A phenylalanine on a helix of the target, an aminotransferase from Thermoprotei, sits amid a stretch of nonpolar surface bordered by charged residues and loops. A 65-residue minibinder lays its second and third helices across this site. All structures and outcomes here are computed: each verdict rests on a predicted interface, with no laboratory measurement behind it.

Target sequence: MNIITRYPDYEYKDLKNAISSFYNVDPEKMVVLNGSSEGLSLLVLALKPTRIYSLEPTFGDHRIICKALGIECIALKYIEGEDEFIFSEDLLETACKDRSSMIIMSNPNNPTGAYIDVKKLASIASRCEATMVIDEAYAELCEECPIEPIDMPDNTVILRSLTKWLSIPGLRIGFMVLSKQLSRIIDSLRQPWNVNSIAECVVTDLLRNHEEAMRRFIKDSREYISIERKYLSQGLERLGFKVYRSHTNYILTKTAIDIDILLEALLKHGITVRDCRSFEGLDKGYIRISIKKRKDNEQLLDSIHEVLGNITAS

Starting binder sequence: MIEDLFKEAEKLAKEISKKASDDEFLFIFLMIDYFKDDPTILTLIYILLLFAYDDDEDDGIFDEF

A model of the two together, with the target as the first chain:
Amino acid sequence: MNIITRYPDYEYKDLKNAISSFYNVDPEKMVVLNGSSEGLSLLVLALKPTRIYSLEPTFGDHRIICKALGIECIALKYIEGEDEFIFSEDLLETACKDRSSMIIMSNPNNPTGAYIDVKKLASIASRCEATMVIDEAYAELCEECPIEPIDMPDNTVILRSLTKWLSIPGLRIGFMVLSKQLSRIIDSLRQPWNVNSIAECVVTDLLRNHEEAMRRFIKDSREYISIERKYLSQGLERLGFKVYRSHTNYILTKTAIDIDILLEALLKHGITVRDCRSFEGLDKGYIRISIKKRKDNEQLLDSIHEVLGNITAS
Amino acid sequence: MIEDLFKEAEKLAKEISKKASDDEFLFIFLMIDYFKDDPTILTLIYILLLFAYDDDEDDGIFDEF
């Protein structure tokens, strides 16, 4: 055995095995990725869908790909309820009969925080002729999501990210779970060096040699998010914001306050929040607020209260 | 020793947060604080932070677009 055989195609074998063990996933049904956008790009390249259906409002990576490749992109819209964005199974019926298409959704969804029960999605997928791609980048931060991806029919791909729950900037490690046949195709299409070697070694060590500590951190983080989400949501409601039910580490809100005035005033307090006009299908008045440490959440609420007082006094 | 590592990890996380969006950096502070008494894990986190600090990517926080 020579040095060349030790490096090229096996440099990620330890990482792949660590992820497979930690997430209880068959390694023959899994591909390591350099971020979830790589996964989507590889799937489009391999499957060449004639149309992409997306469950919206959501982040816009697929729209960029559709535009670049001339693929028809069709929005399937959540129903905006009084305090949540509502998924109806009927939204998927036409797309599921379109065998040459791909259906893309995120679950939990960015920016709405909406969650669809993964067992319900598995049932829908078993009756679906289209390829379903479920981006689970926020799953570890969602109490209702299984930490381990559930088994899905062969027409379904799950995308996972280690970036969000490990929260390390520059860490572009993810994976997809898919059929054995598609796994072999995707693995042959990916770049051999798509994951950096330092991140590979450290993440492998964390997942392999510190598994119980990592699982405890995920569990405790979920509990922390749940507590702080409730605290922050209640504070925002008292300040006149409409707050949408969320299952993850951010909340979508709506306000009648002029957002340009609000955002500028918050910036003067050293606070930024996400203006959701950048999301297709959301207009002025929607902002996404990330859950932070209690002190930061308190500061946000105090700053909004002060800003509202200044507006009223003027 | 472990207190020195914890302080260095916090310092580095603060420097990274100055040049990038801080929305998701609060989980790194939570992770550093959570593992402050575990020098092995804290060292691994610190190595990842050192790598991330040298990255010229704009925010270092990887929101899905």
């Amino acid at each position: 055995m020579n040095i060349i055989t030790r490096y090229p195609d096996y440099e990620y074998k330890d990482l792949k095995n660590a992820i497979s063990s930690f997430y209880n996933v068959d390694p023959e049904k899994m591909v390591v990725l350099n971020g979830s956008s790589e996964g989507l790009s590889l799937l489009v390249l391999a499957l060449k869908p004639t149309r992409i259906y997306s469950l919206e409002p959501t982040f816009g990576d697929h729209r960029i790909i559709c535009k670049a490749l001339g693929i028809e992109c069709i929005a399937l819209k959540y129903i905006e309820g009084e305090d949540e964005f509502i998924f109806s199974e009927d939204l998927l019926e036409t797309a599921c009969k379109d065998r040459s298409s791909m259906i893309i959704m995120s679950n939990p969804n960015n920016p709405t925080g909406a969650y669809i029960d993964v067992k319900k999605l598995a049932s829908i997928a078993s009756r679906c002729e289209a390829t379903m791609v479920i981006d689970e980048a926020y799953a570890e931060l969602c109490e209702e999501c299984p930490i381990e991806p559930i088994d899905m029919p062969d027409n379904t791909v799950i995308l996972r990210s280690l970036t969000k729950w490990l929260s390390i900037p520059g860490l572009r490690i993810g994976f997809m779970v898919l059929s054995k046949q598609l796994s072999r195709i995707i693995d042959s299409l990916r770049q051999p060096w798509n994951v950096n070697s330092i991140a590979e070694c450290v993440v492998t060590d964390l997942l392999r040699n510190h598994e119980e500590a990592m699982r405890r951190f995920i569990k405790d983080s979920r509990e922390y998010i749940s507590i702080e989400r409730k605290y922050l949501s209640q504070g925002l409601e008292r300040l006149g914001f409409k707050v949408y039910r969320s299952h993850t580490n951010y909340i979508l809100t709506k306000t009648a306050i002029d957002i340009d005035i609000l955002l500028e005033a918050l910036l003067k307090h050293g606070i930024t929040v996400r203006d959701c006009r950048s999301f297709e299908g959301l207009d002025k008045g929607y902002i996404r607020i990330s859950i932070k440490k209690r002190k930061d959440n308190e500061q946000l609420l105090d700053s909004i209260h002060e800003v509202l007082g200044n507006i009223t006094a003027s | 020793m472990i207190e020195d590592l914890f302080k260095e990890a916090e310092k580095l996380a603060k420097e990274i947060s100055k040049k990038a969006s801080d929305d998701e950096f609060l989980f790194i502070f939570l992770m550093i604080d959570y593992f402050k008494d575990d020098p092995t894990i804290l060292t691994l986190i610190y190595i990842l932070l050192l790598f991330a600090y040298d990255d010229d990517e704009d925010d270092g926080i990887f929101d899905e677009f």

Each design edits the baseline, the best binder so far, and is compared with it.

## Design 1: Phe25 to Tyr

Binder Phe25, in the second helix, rests against target Pro169. If Tyr is engineered in here, the target is predicted to find the binder a tighter partner. Tyr25 lies against target Lys292 instead, probably because a ring with a polar tip suits lysine's long, charged side chain. The edit enters the baseline.

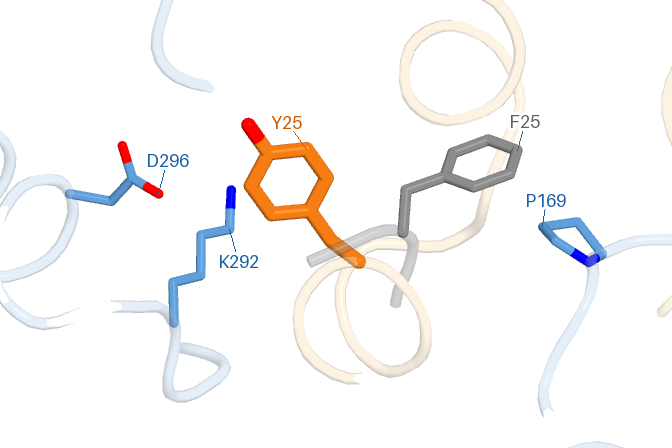
Phe25 to Tyr near target Pro169, Lys292 and Asp296, with the old side chain gray, the new one orange and target residues blue. Only one of the repeated predictions is pictured each time, with dashes for its possible hydrogen bonds; the text goes by what most predictions agree on, which may be fewer bonds.

## Design 2: Ile41 to Gln

Binder Ile41, in the third helix, contacts target His210 and Met214. The predicted annotation for Gln is strongly affinity-reducing. No reliable placement of the binder emerges, which suggests that this patch needs a nonpolar side chain rather than an amide. Ile41 stays.

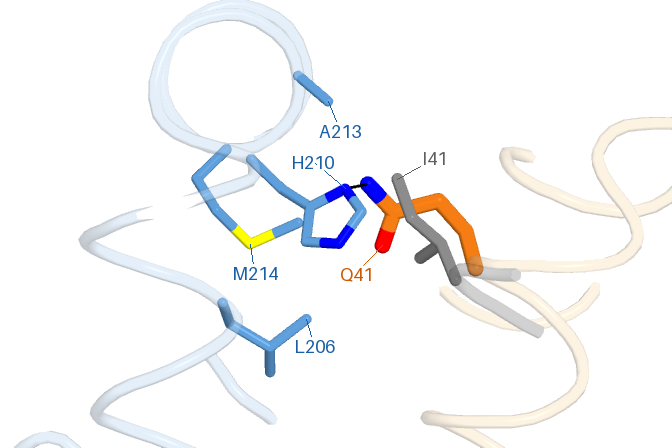
Ile41 to Gln near target Leu206, His210 and Met214.

## Design 3: Met31 to Val, Ile41 to Asn, Ala52 to Tyr

Binder Met31 touches target Leu166 and Phe217, Ile41 touches His210 and Met214, and Ala52 touches Ile168. Versus the baseline, this variant is predicted to bind far worse. Its position on the target is uncertain. Another amide at 41 echoes design 2, but the shorter Val31 or bulkier Tyr52 could also contribute. None is kept.

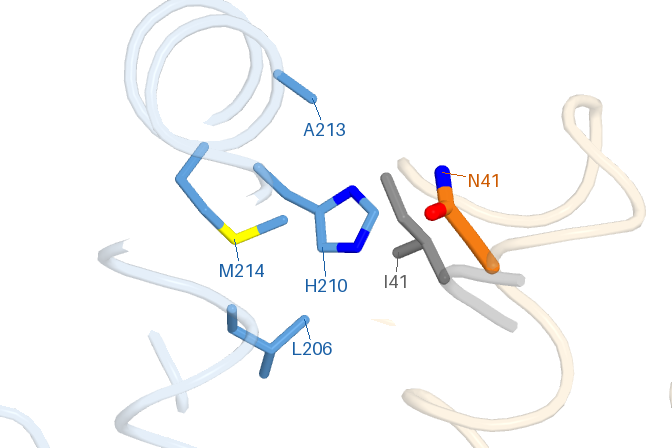
Ile41 to Asn, overlaid on the earlier pose, near target His210 and Met214.

## Design 4: Phe29 to Asp

Binder Phe29, in the second helix, only grazes target Lys293. The modelled complex with the Asp variant is much weaker than the baseline's. No dependable pose results, and so slight a contact does not explain why; the ring may support the binder's own fold. Phe29 stays.

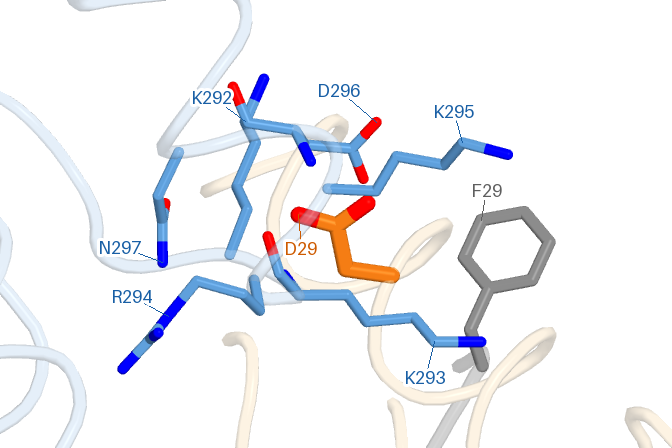
Phe29 to Asp, overlaid on the earlier pose, near target Lys293 and Asp296.

## Design 5: Ile28 to Ala

Binder Ile28, in the second helix, brushes target Ser167. With Ala, predicted affinity decreases relative to the baseline. The binder shifts: Ala28 forms a backbone hydrogen bond to Ser167, but binder Ile47 and Leu48 lose contacts with target Ala199, Val202 and Val203. Isoleucine's bulk may help seat both helices, and it is retained.

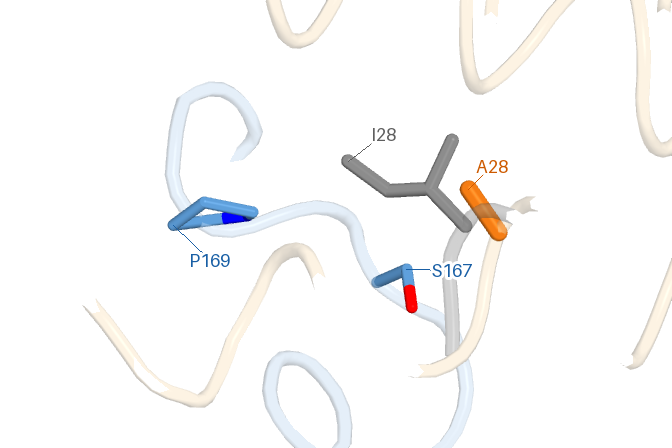
Ile28 to Ala near target Ser167 and Pro169.

## Design 6: Leu44 to Lys, Phe51 to Val

In the third helix, binder Leu44 lies on target Val202, Asp205 and Leu206, and Phe51 on Ile198. With both edits built in, the target is expected to find a tighter partner. Lys44 keeps the leucine's contacts and adds a salt bridge to Asp205 and a hydrogen bond to His210, while Val51 still reaches Ile198. Lysine's greasy stem and charged tip plausibly suit this border, though neither edit is tested alone. Both join the baseline.

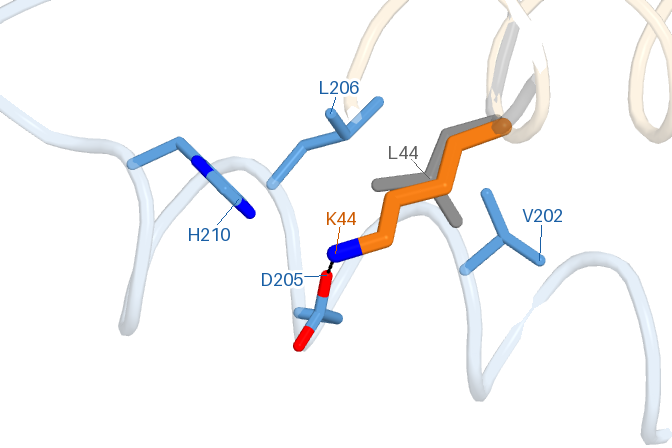
Leu44 to Lys near target Val202, Asp205, Leu206 and His210.

## Design 7: Asp23 to Ser, Ala52 to Leu, Phe62 to Asp

Binder Asp23 forms a salt bridge with target Lys164 and hydrogen bonds with Tyr138 and Asn249. Ala52 grazes Pro169, and Phe62, in the binder's tail, has no lasting contact. The computed annotation for the set is affinity-reducing. Ser23 makes only a backbone hydrogen bond to Ser290, Leu52 meets Ile168, Gly170 and Leu171, and Asp62 stays free. Losing the aspartate's polar network may outweigh the added packing. The baseline stands.

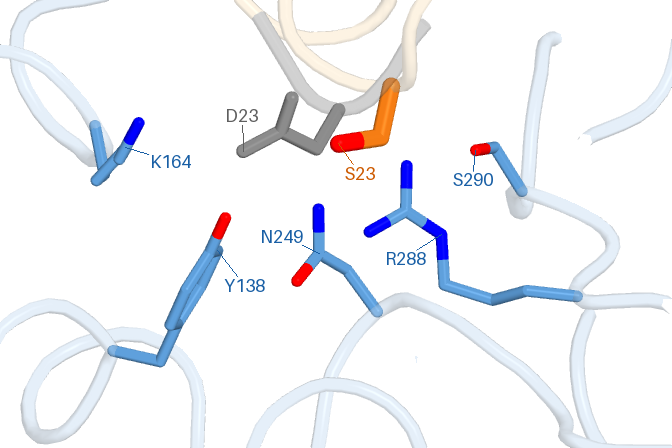
Asp23 to Ser near target Tyr138, Lys164, Asn249 and Ser290.

## Design 8: Ile61 to Ser, Phe62 to Tyr

Neither of these binder tail residues touches the target consistently. Against the baseline, the pair is predicted to bind much worse. The binder finds no convincing pose, a result the contacts leave unexplained. Both edits are dropped.

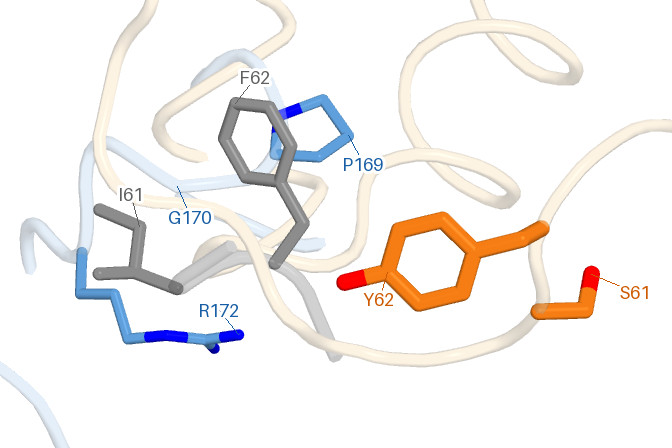
Ile61 to Ser and Phe62 to Tyr, overlaid on the earlier pose, near target Pro169, Gly170 and Arg172.

## Design 9: Tyr25 to Asp

Binder Tyr25 leans on target Lys292. The complex with the Asp variant is predicted to be far less tight than the baseline's. No trustworthy pose forms, although an acid might seem to suit a lysine. Ring packing probably matters more here than opposite charge, and Tyr25 remains.

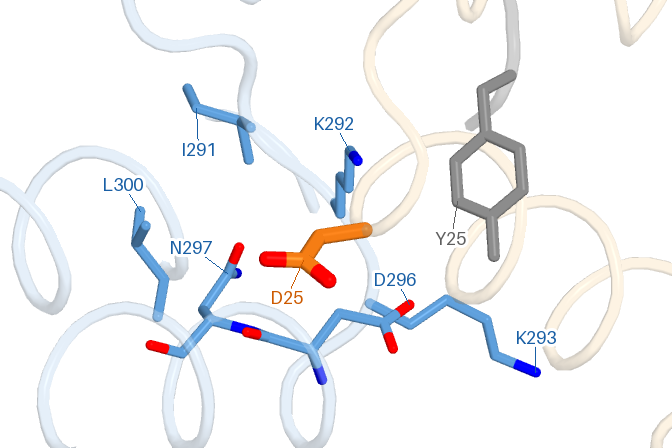
Tyr25 to Asp, overlaid on the earlier pose, near target Lys292, Lys293 and Asp296.

## Design 10: Tyr25 to His, Leu26 to Ser, Leu48 to Trp

Binder Tyr25 touches target Lys292, Leu26 touches Lys292 and Lys293, and Leu48 sits among Ile168, Ala199, Val202 and Val203. For this variant, computed affinity falls far below the baseline's. His25 turns to Pro169, Ser26 hydrogen-bonds to the Ile291 backbone, and Trp48 additionally reaches Leu166 and Leu171. The binder shifts, and its Asp23 loses the salt bridge to Lys164. Tryptophan may be too bulky, but the effects cannot be separated. All are discarded.

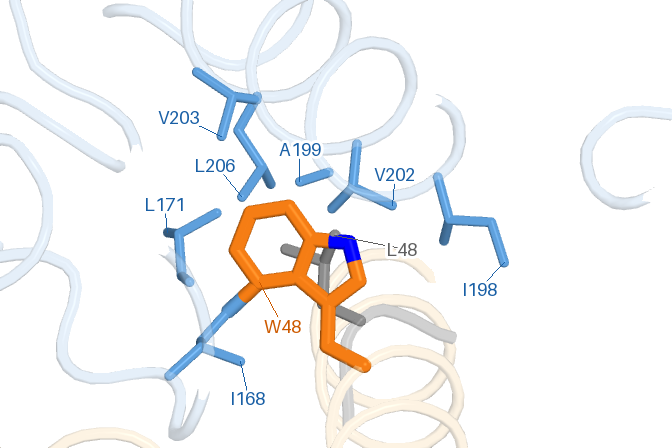
Leu48 to Trp among target Ile168, Leu171, Ala199, Val202 and Val203.

## Design 11: Phe27 to Met

Binder Phe27, in the second helix, contacts target Leu141, Lys164, Trp165, Ser221, Ile225 and Asn249. If Met replaces it, the target is predicted to gain a tighter partner. Met27 touches Leu141, Trp165 and Phe217 and forms a backbone hydrogen bond to Ser167, while binder Leu26 gains Ile225 and Ile291. A flexible chain may fit this recess better than a rigid ring. Met27 is carried forward.

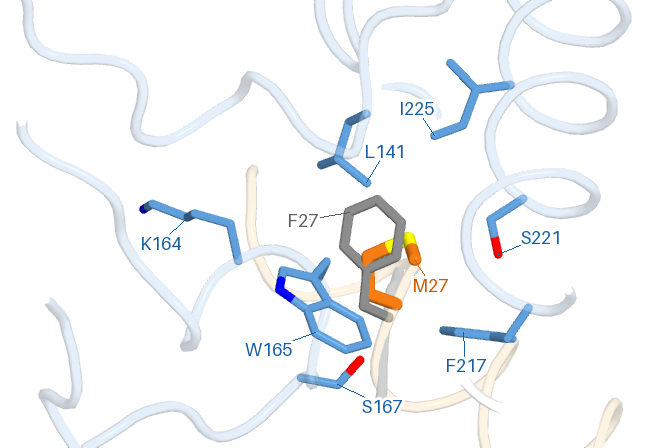
Phe27 to Met near target Leu141, Trp165, Ser167 and Phe217.

## Design 12: Phe35 to Leu

Binder Phe35, late in the second helix, covers target Ala213, Met214 and Phe217. The predicted annotation for Leu is severely affinity-reducing. The binder can no longer be placed with confidence. Leucine is also nonpolar, so the ring's reach and flat shape probably matter. Phe35 stays.

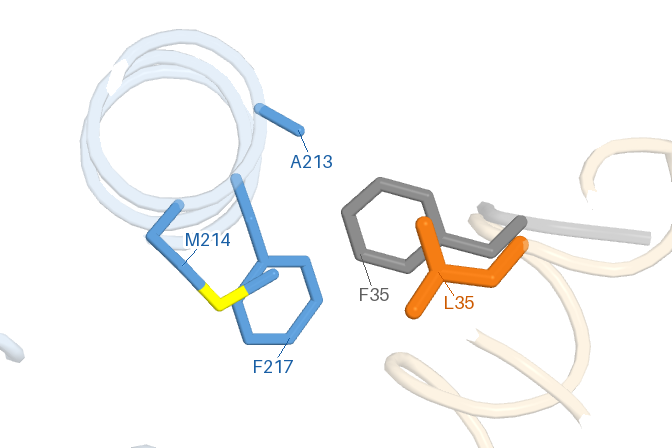
Phe35 to Leu near target Ala213, Met214 and Phe217.

## Design 13: Tyr34 to Phe, Lys44 to Glu, Ala52 to Pro

Binder Tyr34 lies against target Arg216 and Phe217 and hydrogen-bonds to Asp220. Lys44 pairs with Asp205, and Ala52 brushes Leu171. Versus the baseline, this variant is expected to bind far worse. No reliable pose appears, and each edit is a plausible cause: Phe34 lacks the hydroxyl, Glu44 would face a like charge, and proline disrupts helices. None is adopted.

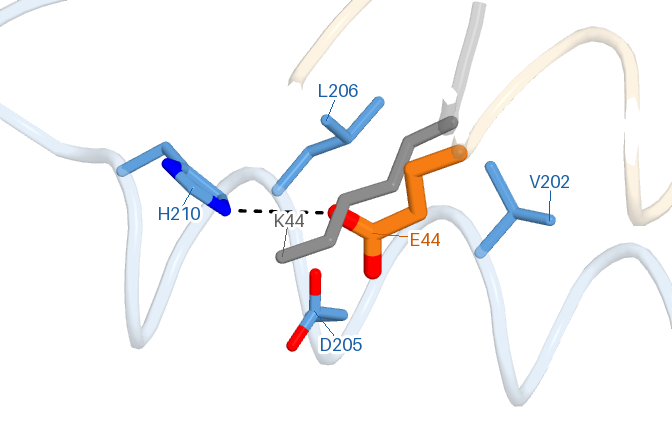
Lys44 to Glu near target Val202, Asp205, Leu206 and His210.

## Design 14: Phe35 to Trp, Ile41 to Thr, Ala52 to Phe

Binder Phe35 and Ile41 share target Met214, with Phe35 also on Ala213 and Phe217 and Ile41 on His210; Ala52 grazes Leu171. The variant's modelled complex is much looser than the baseline's. Trp35 loses Phe217, and Thr41 only skims Leu206 and His210. Phe52 gains Ile168, Gly170 and Leu171, apparently too little to offset the thinner packing around Met214. The baseline is unchanged.

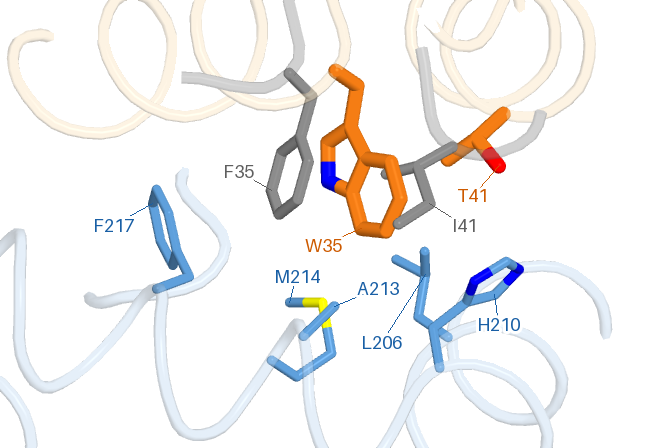
Phe35 to Trp and Ile41 to Thr near target His210, Met214 and Phe217.

## Design 15: Leu30 to Met, Asp55 to Gln, Phe65 to Asn

Binder Leu30 contacts target Phe217 and Tyr224, Asp55 grazes Gly170, and the terminal Phe65 has no stable partner. With these edits, predicted affinity increases relative to the baseline. Met30 adds Ser221 to the leucine's contacts, Gln55 remains peripheral, and Asn65 meets Phe59 and forms a backbone hydrogen bond to Arg274. Fuller packing or a tethered tail could account for the gain. All three enter the baseline.

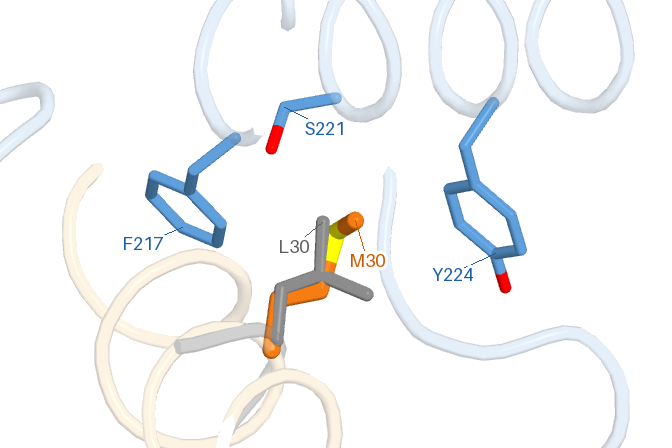
Leu30 to Met near target Phe217, Ser221 and Tyr224.

## Design 16: Ile28 to Ala

Binder Ile28 now lies against target Ser167 and Pro169, with a backbone hydrogen bond to Ser167. If Ala is introduced, the target is predicted to find a looser partner. The hydrogen bond survives but the side-chain packing goes, and binder Tyr25 slips from Lys292 to Pro169. As in design 5, isoleucine seems to steady its neighbors, and it stays.

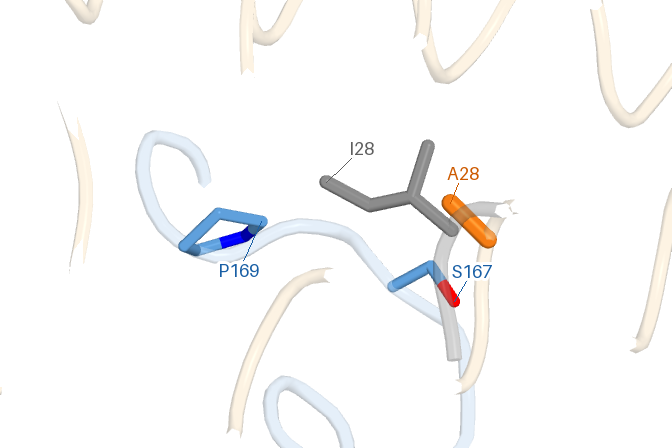
Ile28 to Ala beside target Ser167 and Pro169.

## Design 17: Phe35 to Leu

In the updated baseline, binder Phe35 still covers target Ala213, Met214 and Phe217. The computed annotation for Leu is strongly affinity-reducing. A pose forms this time, but Leu35 makes no lasting target contact, supporting the inference that it cannot span this patch. The edit is not kept.

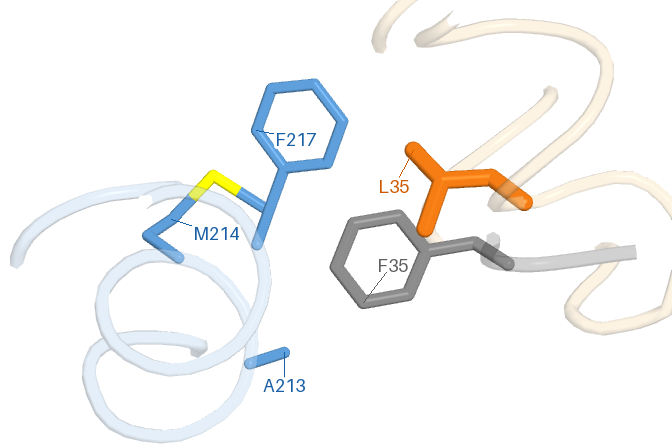
Phe35 to Leu beside target Ala213, Met214 and Phe217.

## The final binder

Design 15 is the best overall, with a confidently modelled interface and much better predicted binding than the start. It carries Tyr25, Met27, Met30, Lys44, Val51, Gln55 and Asn65.

Final binder sequence: MIEDLFKEAEKLAKEISKKASDDEYLMIFMMIDYFKDDPTILTKIYILLLVAYDQDEDDGIFDEN

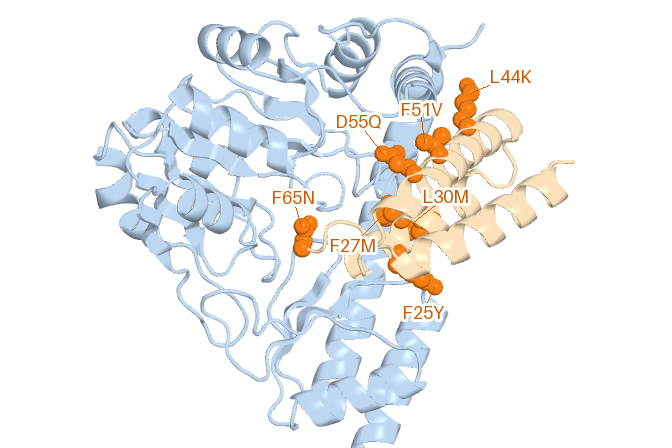
The final complex, with the target pale blue, the binder pale orange and side chains that differ from the start as orange spheres.

The predictions favor close nonpolar packing around target Phe217, supplied by binder Met27, Met30, Met31, Tyr34 and Phe35. The best-supported choices are Phe at 35 and Ile at 41 over target Met214, flexible Met at 27 by Trp165, Ile at 28 on the Ser167 loop, and Tyr at 25 against Lys292. Binder Leu48 extends the packing to Ile168 and Val202.

At the edges, the predictions favor complementary polar groups, though these are never tested singly: binder Asp23 with target Lys164, Lys44 with Asp205, and the Tyr34 hydroxyl with Asp220. They disfavor polar side chains at 41, Asp at 25 or 29, and trimming 28 or 35. Enlarging 48 or 52 adds contacts but appears only in combinations predicted to bind worse, and even residues that scarcely touch the target, such as Phe29 and the pair at 61 and 62, call for caution.